A binder at this site on a disulfide oxidoreductase from Desulfuromonadales faced a mixed chemical problem: covering a largely helical surface where nonpolar side chains lie among acidic ones, without leaving polar groups unpartnered.

Target sequence: MNLKVNKNMTFKDVLDMGPEVVQVFVKYNMGCVGCAAAKFESIEQGAKAHGVNLDDLLRDLNNALND

Starting nanobody (VHH) sequence: QVQLVESGGGLVQAGGSLRLSCAASGRASSSNVYGWFRQAQGKEREFVATIVVSLDYTYYTNSVKGRFTISRDDATNTVYLQMNSLKPEDTAIYYCAAAGSDDDKASRKESKYAYWGQGTQVTVSS

Predicted complex (target, then binder):
């Protein structure tokens, strides 16, 4: 099974997969999704920096892209 | 009441450029999410581009990426689609769409858009 989003992908990688992920980032108050400095961080790094549960973030990102 | 009006369509040679405009009024003018869709004769309407205004975030279908640019002018409540390097397969009716005023969710699905224009024809000749 091939998950669409994993912890090692960057915010830029994920934003390039579909517009539906934007609301997930807003939900987790991970606001500057288009910011040049932030977009090259990994999903894991961003979750840690914002105090967000990584598994919850990844689940929501993958769910957004599936439907 | 019509709240989105497209204009700027027409006939253009392959390799040419065209800019579509979408004037938003009423509740559609306060939407945070706009999109462009297109429908070629005999085909399903398909997603082209979307913009999330508050984030200046844009997303494009693969076949237009690098050639088309979606933008919005806050002062005039007008959404644009700049189309460069046009190909015959870009021939379609182009529709502007907007999400509901309380809906900040961007989508490639036309069912997620509450307001629709009537479309403008773009014809690209070889």
């Amino acid at each position: 099974m091939n998950l669409k989003v994993n912890k090692n992908m960057t915010f830029k990688d994920v934003l390039d997969m579909g517009p539906e992920v934007v609301q997930v980032f807003v939900k987790y108050n991970m606001g500057c999704v288009g910011c040049a400095a932030a977009k090259f961080e990994s999903i894991e790094q961003g979750a840690k920096a914002h105090g967000v549960n990584l598994d919850d973030l990844l689940r929501d990102l993958n769910n957004a892209l599936n439907d | 009441q019509v709240q989105l009006v497209e204009s700027g369509g027409g006939l253009v040679q392959a390799g040419g450029s065209l800019r579509l405009s979408c004037a938003a009024s009423g509740r559609a003018s306060s939407s945070n999410v706009y999109g462009w869709f297109r429908q070629a004769q005999g085909k399903e309407r398909e997603f082209v581009a979307t913009i999330v205004v508050s984030l200046d975030y844009t997303y494009y279908t693969n076949s237009v990426k690098g050639r088309f640019t979606i933008s919005r002018d806050d002062a005039t409540n007008t959404v644009y689609l700049q189309m460069n390097s046009l190909k015959p397969e870009d021939t379609a009716i182009y529709y502007c769409a907007a999400a509901g005023s309380d809906d900040d969710k961007a989508s490639r699905k036309e069912s997620k858009y509450a307001y629709w224009g009537q479309g403008t024809q773009v014809t690209v000749s070889s």

All structures and binding changes here were predicted by computation, not measured. Numbering runs sequentially along each chain, without an antibody scheme.

The starting nanobody, the first baseline, used two binding loops. Thr50, Tyr57 and Tyr59 in CDR2 and Ala106 and Arg108 in CDR3 surrounded target Pro19, while CDR3's Lys105 and Lys109 reached target Gln23 and Asp67, respectively.

## Design 1

Changing threonine 50 to serine and arginine 108 to lysine was predicted to weaken binding greatly. Both original residues had touched target Pro19, and Arg108 had formed a salt bridge and a backbone hydrogen bond with target Glu20. The variant could not be placed reliably. Serine lacks a methyl group and lysine lacks the flat guanidinium, and either loss may have mattered.

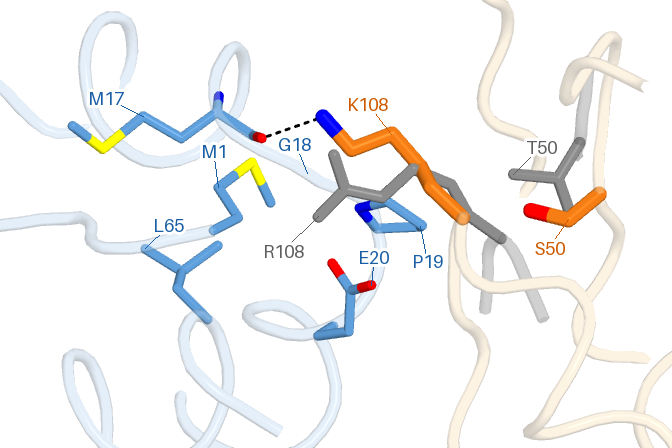
Arginine 108 to lysine and threonine 50 to serine near target Pro19 and Glu20, with old side chains gray, new ones orange and target residues blue. Only one of the repeated predictions is pictured each time, with dashes for its possible hydrogen bonds; the text counts only contacts that most of the models share.

## Design 2

With tyrosine 59 to isoleucine and serine 107 to arginine, predicted affinity decreased sharply. Tyr59 had lain along target Asp16 through Pro19, whereas Ser107 in CDR3 had only grazed Pro19 and Glu20. No dependable structure emerged, but isoleucine plausibly covered that stretch less well than a flat ring.

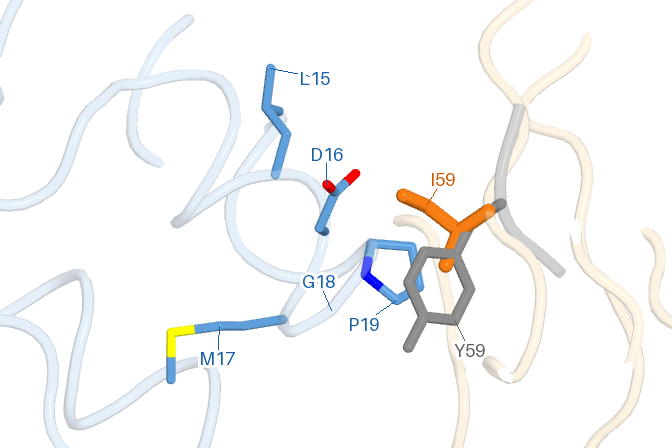
Tyrosine 59 to isoleucine beside target Leu15 through Pro19.

## Design 3

Substituting lysine 105 to leucine and lysine 109 to asparagine was predicted to be tolerated, without gain, so the baseline stayed. Leu105 rested against target Gln23 as lysine had. Asn109 lost the hydrogen bond to the backbone of target Asp67, perhaps offset by a new one between binder Ser107 and target Glu20.

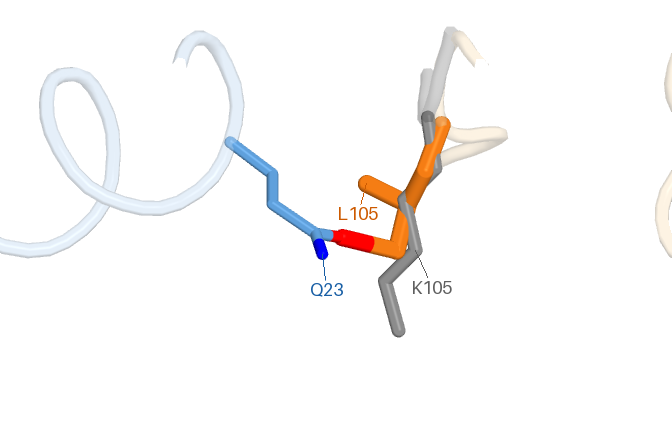
Lysine 105 to leucine beside target Gln23.

## Design 4

Alanine 106 to tyrosine with serine 107 to aspartate was predicted to destabilize the complex. Tyr106 reached beyond target Pro19 to Val22, Gln23 and Val26. However, Asp107 put a negative charge beside target Glu20, and binder Arg108 lost its backbone hydrogen bond to that glutamate, although Tyr106 gained one. Repulsion may have outweighed the added packing.

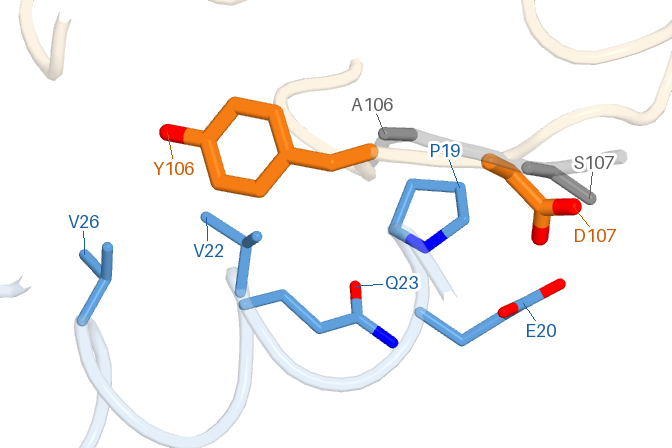
Alanine 106 to tyrosine and serine 107 to aspartate with target Pro19, Glu20, Val22, Gln23 and Val26.

## Design 5

Leucine 55 to valine with lysine 105 to aspartate was predicted to strengthen binding, and both entered the baseline. In CDR2, Leu55 had only brushed target Val22, Val26, Gly31 and Val33, whereas Val55 settled against Val33. Asp105 kept the contact with target Gln23 despite the charge reversal. Closer nonpolar packing could explain the gain, though neither substitution was tested alone.

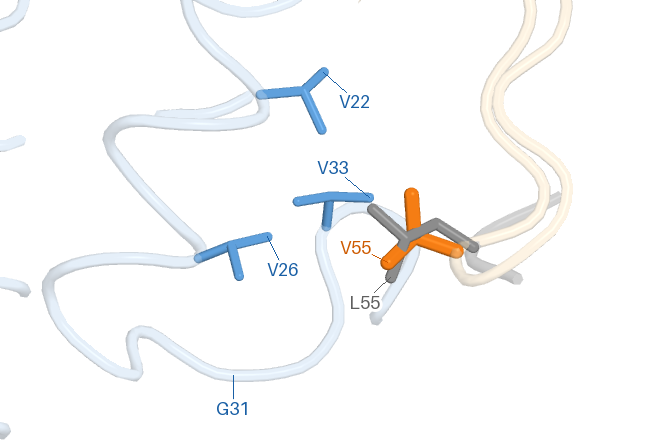
Leucine 55 to valine among target Val22, Val26, Gly31 and Val33.

## Design 6

Changing serine 107 to asparagine and lysine 109 to tyrosine was predicted to be very damaging. In the new baseline, Lys109 had formed a salt bridge with target Asp67. Tyr109 merely skimmed target Glu20, and Asn107 hardly met Pro19. Binder Tyr59 also left target Asp16, and Arg108 lost its backbone hydrogen bond to Glu20. A new backbone hydrogen bond from binder Asp104 to target Gln23 apparently could not compensate.

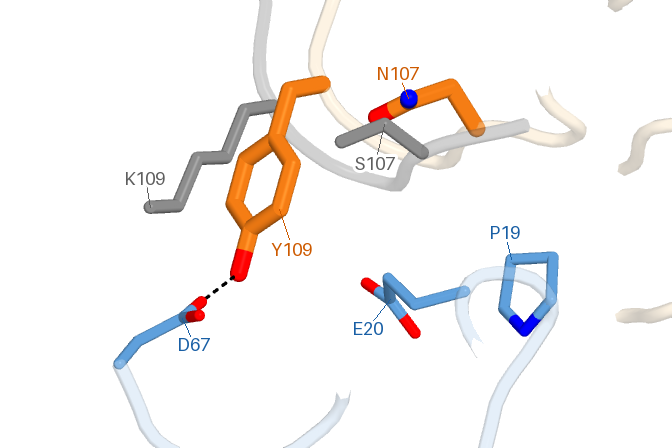
Lysine 109 to tyrosine and serine 107 to asparagine with target Pro19, Glu20 and Asp67.

## Design 7

After alanine 106 to phenylalanine and arginine 108 to threonine, predicted affinity decreased steeply. Both original residues had touched target Pro19, and the new contacts were uncertain. Threonine cannot supply arginine's salt bridge to target Glu20, and phenylalanine may have crowded the loop.

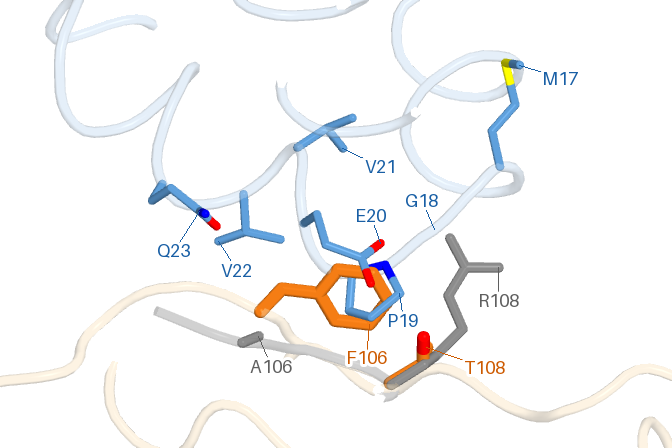
Arginine 108 to threonine and alanine 106 to phenylalanine, overlaid on the earlier pose near target Met17 through Gln23.

## Design 8

Aspartate 105 to glycine with arginine 108 to aspartate was predicted to destabilize the complex severely, leaving no trustworthy arrangement. An acid replacing the positive partner of target Glu20 would probably repel it, and glycine offered no side chain to target Gln23.

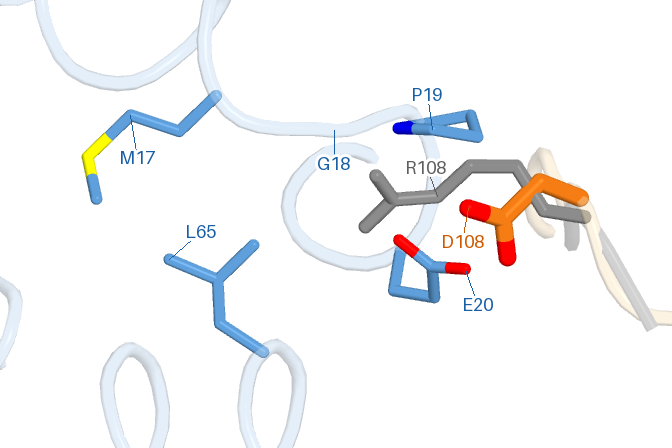
Arginine 108 to aspartate, overlaid on the earlier pose near target Pro19, Glu20 and Leu65.

## Design 9

Substituting tyrosine 57 to methionine and alanine 106 to lysine was predicted to weaken binding greatly. Tyr57 had packed against target Leu15, Pro19 and Val22 and hydrogen-bonded to the Leu15 backbone. The variant's placement was unresolved, but methionine lacks both ring and hydroxyl, and lysine may have brought an unpaired charge against Pro19.

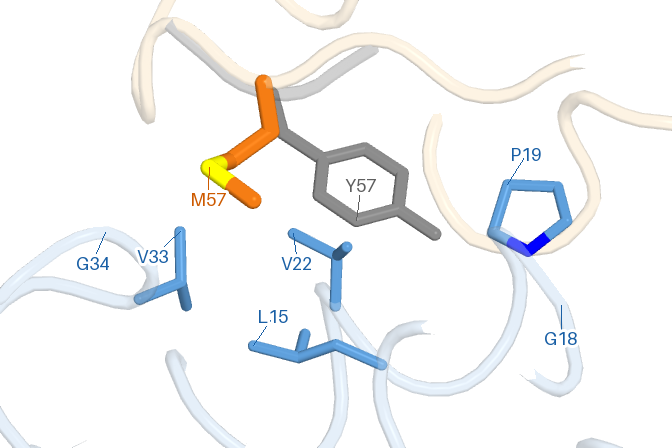
Tyrosine 57 to methionine, overlaid on the earlier pose near target Leu15, Pro19 and Val22.

## Design 10

Tyrosine 59 to valine with arginine 108 to tyrosine was predicted to be highly damaging, and no convincing complex was found. Valine was probably too small to span target Asp16 through Pro19, while a neutral ring at binder position 108 could not pair with the charge of target Glu20.

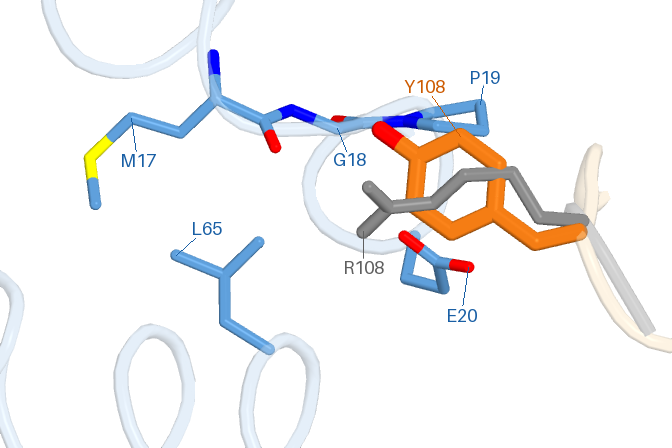
Arginine 108 to tyrosine, overlaid on the earlier pose near target Met17 through Glu20.

## Design 11

With threonine 50 to leucine and alanine 106 to valine, predicted affinity was essentially unchanged, and the baseline was kept. Both new residues still touched target Pro19, and Val106 added packing with Val22 and a backbone hydrogen bond to Gln23. Binder Tyr59 lost contact with target Met17, and Arg108 its backbone hydrogen bond to Glu20, so gains and losses may have cancelled.

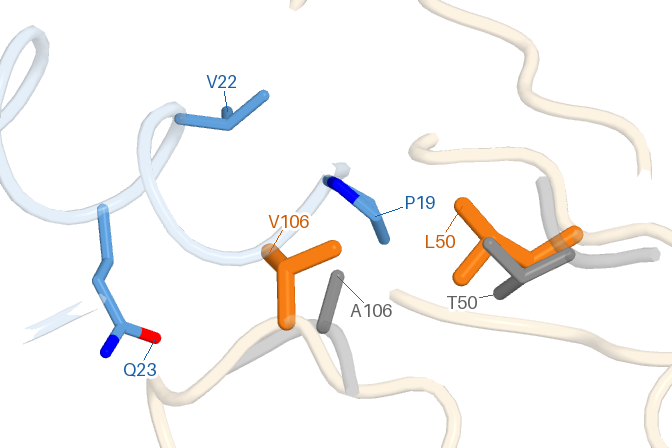
Alanine 106 to valine and threonine 50 to leucine with target Pro19, Val22 and Gln23.

## Design 12

Changing tyrosine 57 to glycine and tyrosine 59 to methionine was predicted to destabilize the complex greatly. Together the rings had covered target Leu15 through Pro19, plus Val22. The new contacts could not be assigned, but removing both rings likely stripped away much of CDR2's binding surface.

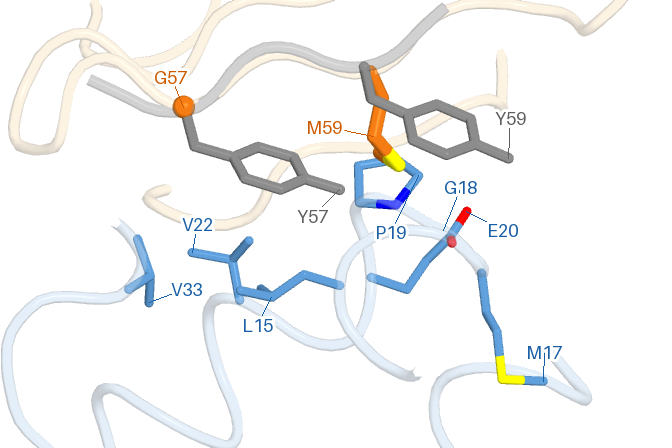
Tyrosine 59 to methionine and tyrosine 57 to glycine, overlaid on the earlier pose near target Leu15, Pro19 and Val22.

## Design 13

Tyrosine 59 to arginine with arginine 108 to glycine was predicted to weaken binding severely. Arg59 retained only target Pro19, and Gly108 made no lasting contact. The nanobody shifted, bringing its Val55 to target Phe25, Val26 and the Cys32 backbone. Binder Thr50 and Tyr57 left Pro19, and Tyr57 lost its hydrogen bond to target Leu15, suggesting that the replaced pair had helped hold the orientation.

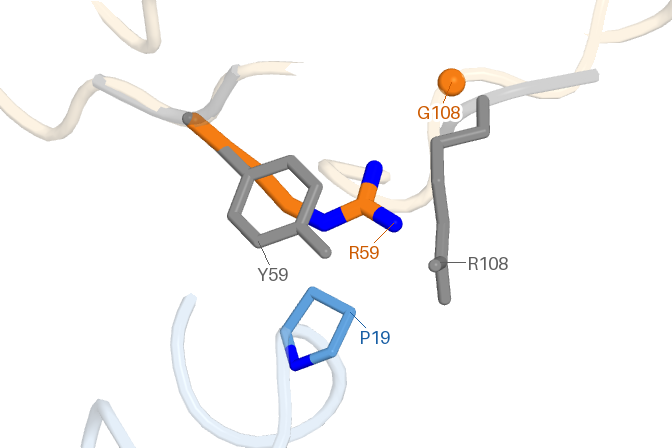
Tyrosine 59 to arginine and arginine 108 to glycine near target Pro19, with the old binder overlaid on the new pose.

## Design 14

Substituting valine 55 to methionine and aspartate 104 to tyrosine was predicted to be advantageous, and both joined the baseline. Met55 traded target Val33 for Val22 and Gly31. In CDR3, Asp104 had lacked a steady partner, whereas Tyr104 lay against target Val22, Gln23 and Val26. Binder Ser107 and Lys109 gained hydrogen bonds to target Glu20 and the Asp67 backbone, respectively, while Asp105 loosened from Gln23. Covering the helix's valines plausibly helped, though the two substitutions' shares could not be separated.

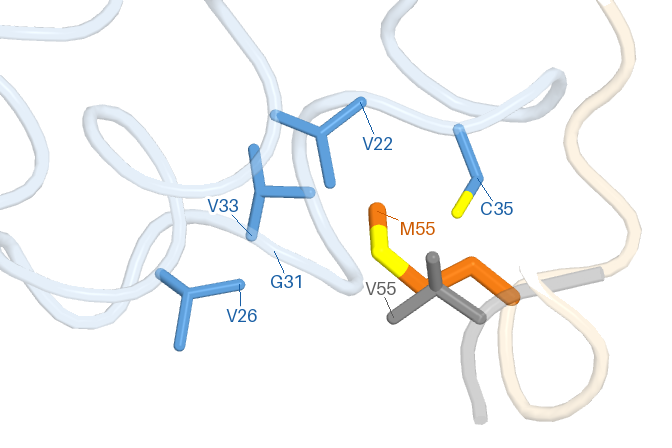
Valine 55 to methionine among target Val22, Val26, Gly31 and Val33.

## Design 15

After tyrosine 59 to leucine and aspartate 105 to leucine, predicted affinity decreased sharply, with no reliable structure. In this baseline, Tyr59 had supplemented its packing with a hydrogen bond to the backbone of target Met17, while Asp105 scarcely reached Gln23. Leucine at 105 had been tolerated in design 3, making the lost tyrosine the likelier cause.

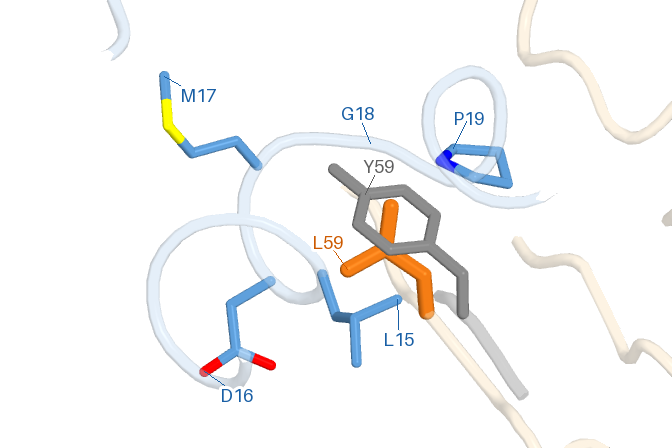
Tyrosine 59 to leucine beside target Leu15 through Pro19.

## Design 16

Tyrosine 59 to proline with serine 107 to glycine was predicted to be very damaging. It removed the ring lying along target Asp16 through Pro19 and the hydroxyls bonded to the Met17 backbone and Glu20. The binding geometry was uncertain, and both substitutions may also have disturbed the nanobody's backbone.

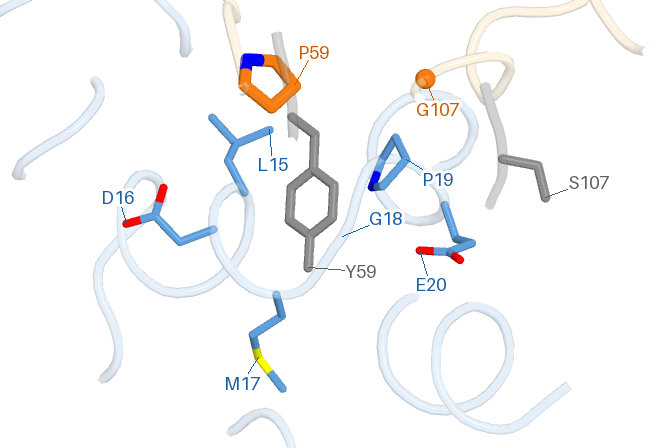
Tyrosine 59 to proline and serine 107 to glycine beside target Leu15 through Glu20.

## The resulting nanobody

Design 14 was the best overall, carrying leucine 55 to methionine, aspartate 104 to tyrosine and lysine 105 to aspartate relative to the start. It was predicted to bind far more strongly than the starting nanobody, with moderate confidence in the interface.

Final sequence: QVQLVESGGGLVQAGGSLRLSCAASGRASSSNVYGWFRQAQGKEREFVATIVVSMDYTYYTNSVKGRFTISRDDATNTVYLQMNSLKPEDTAIYYCAAAGSDDYDASRKESKYAYWGQGTQVTVSS

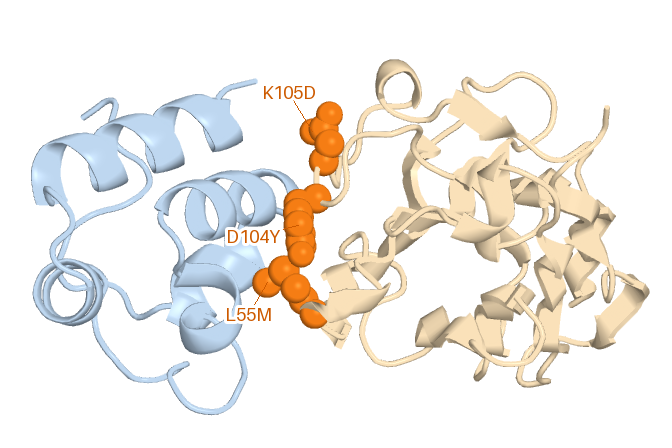
The final complex, with the target pale blue, the binder pale orange and side chains that differ from the start as orange spheres.

The predictions favored a binder that enclosed target Pro19 while satisfying nearby polar groups. Tyrosines at binder positions 57 and 59 provided flat packing surfaces and hydrogen bonds to the target backbone, and arginine at 108 paired with target Glu20. Every design replacing one of these fared far worse, even with lysine at 108, although substitutions always came in pairs and individual roles remain inferences.

Around that core, the favored combination placed methionine at 55 and tyrosine at 104 against the target's nonpolar patch around Val22, with a small hydrogen-bonding serine at 107 and lysine at 109 near target Asp67. Binder positions 50 and 105 allowed some variety, as did 109 with asparagine and 106 with valine. The predictions argued against bulkier residues at 106, an acid beside target Glu20, and extra peripheral contacts gained at the expense of the two core tyrosines or the arginine.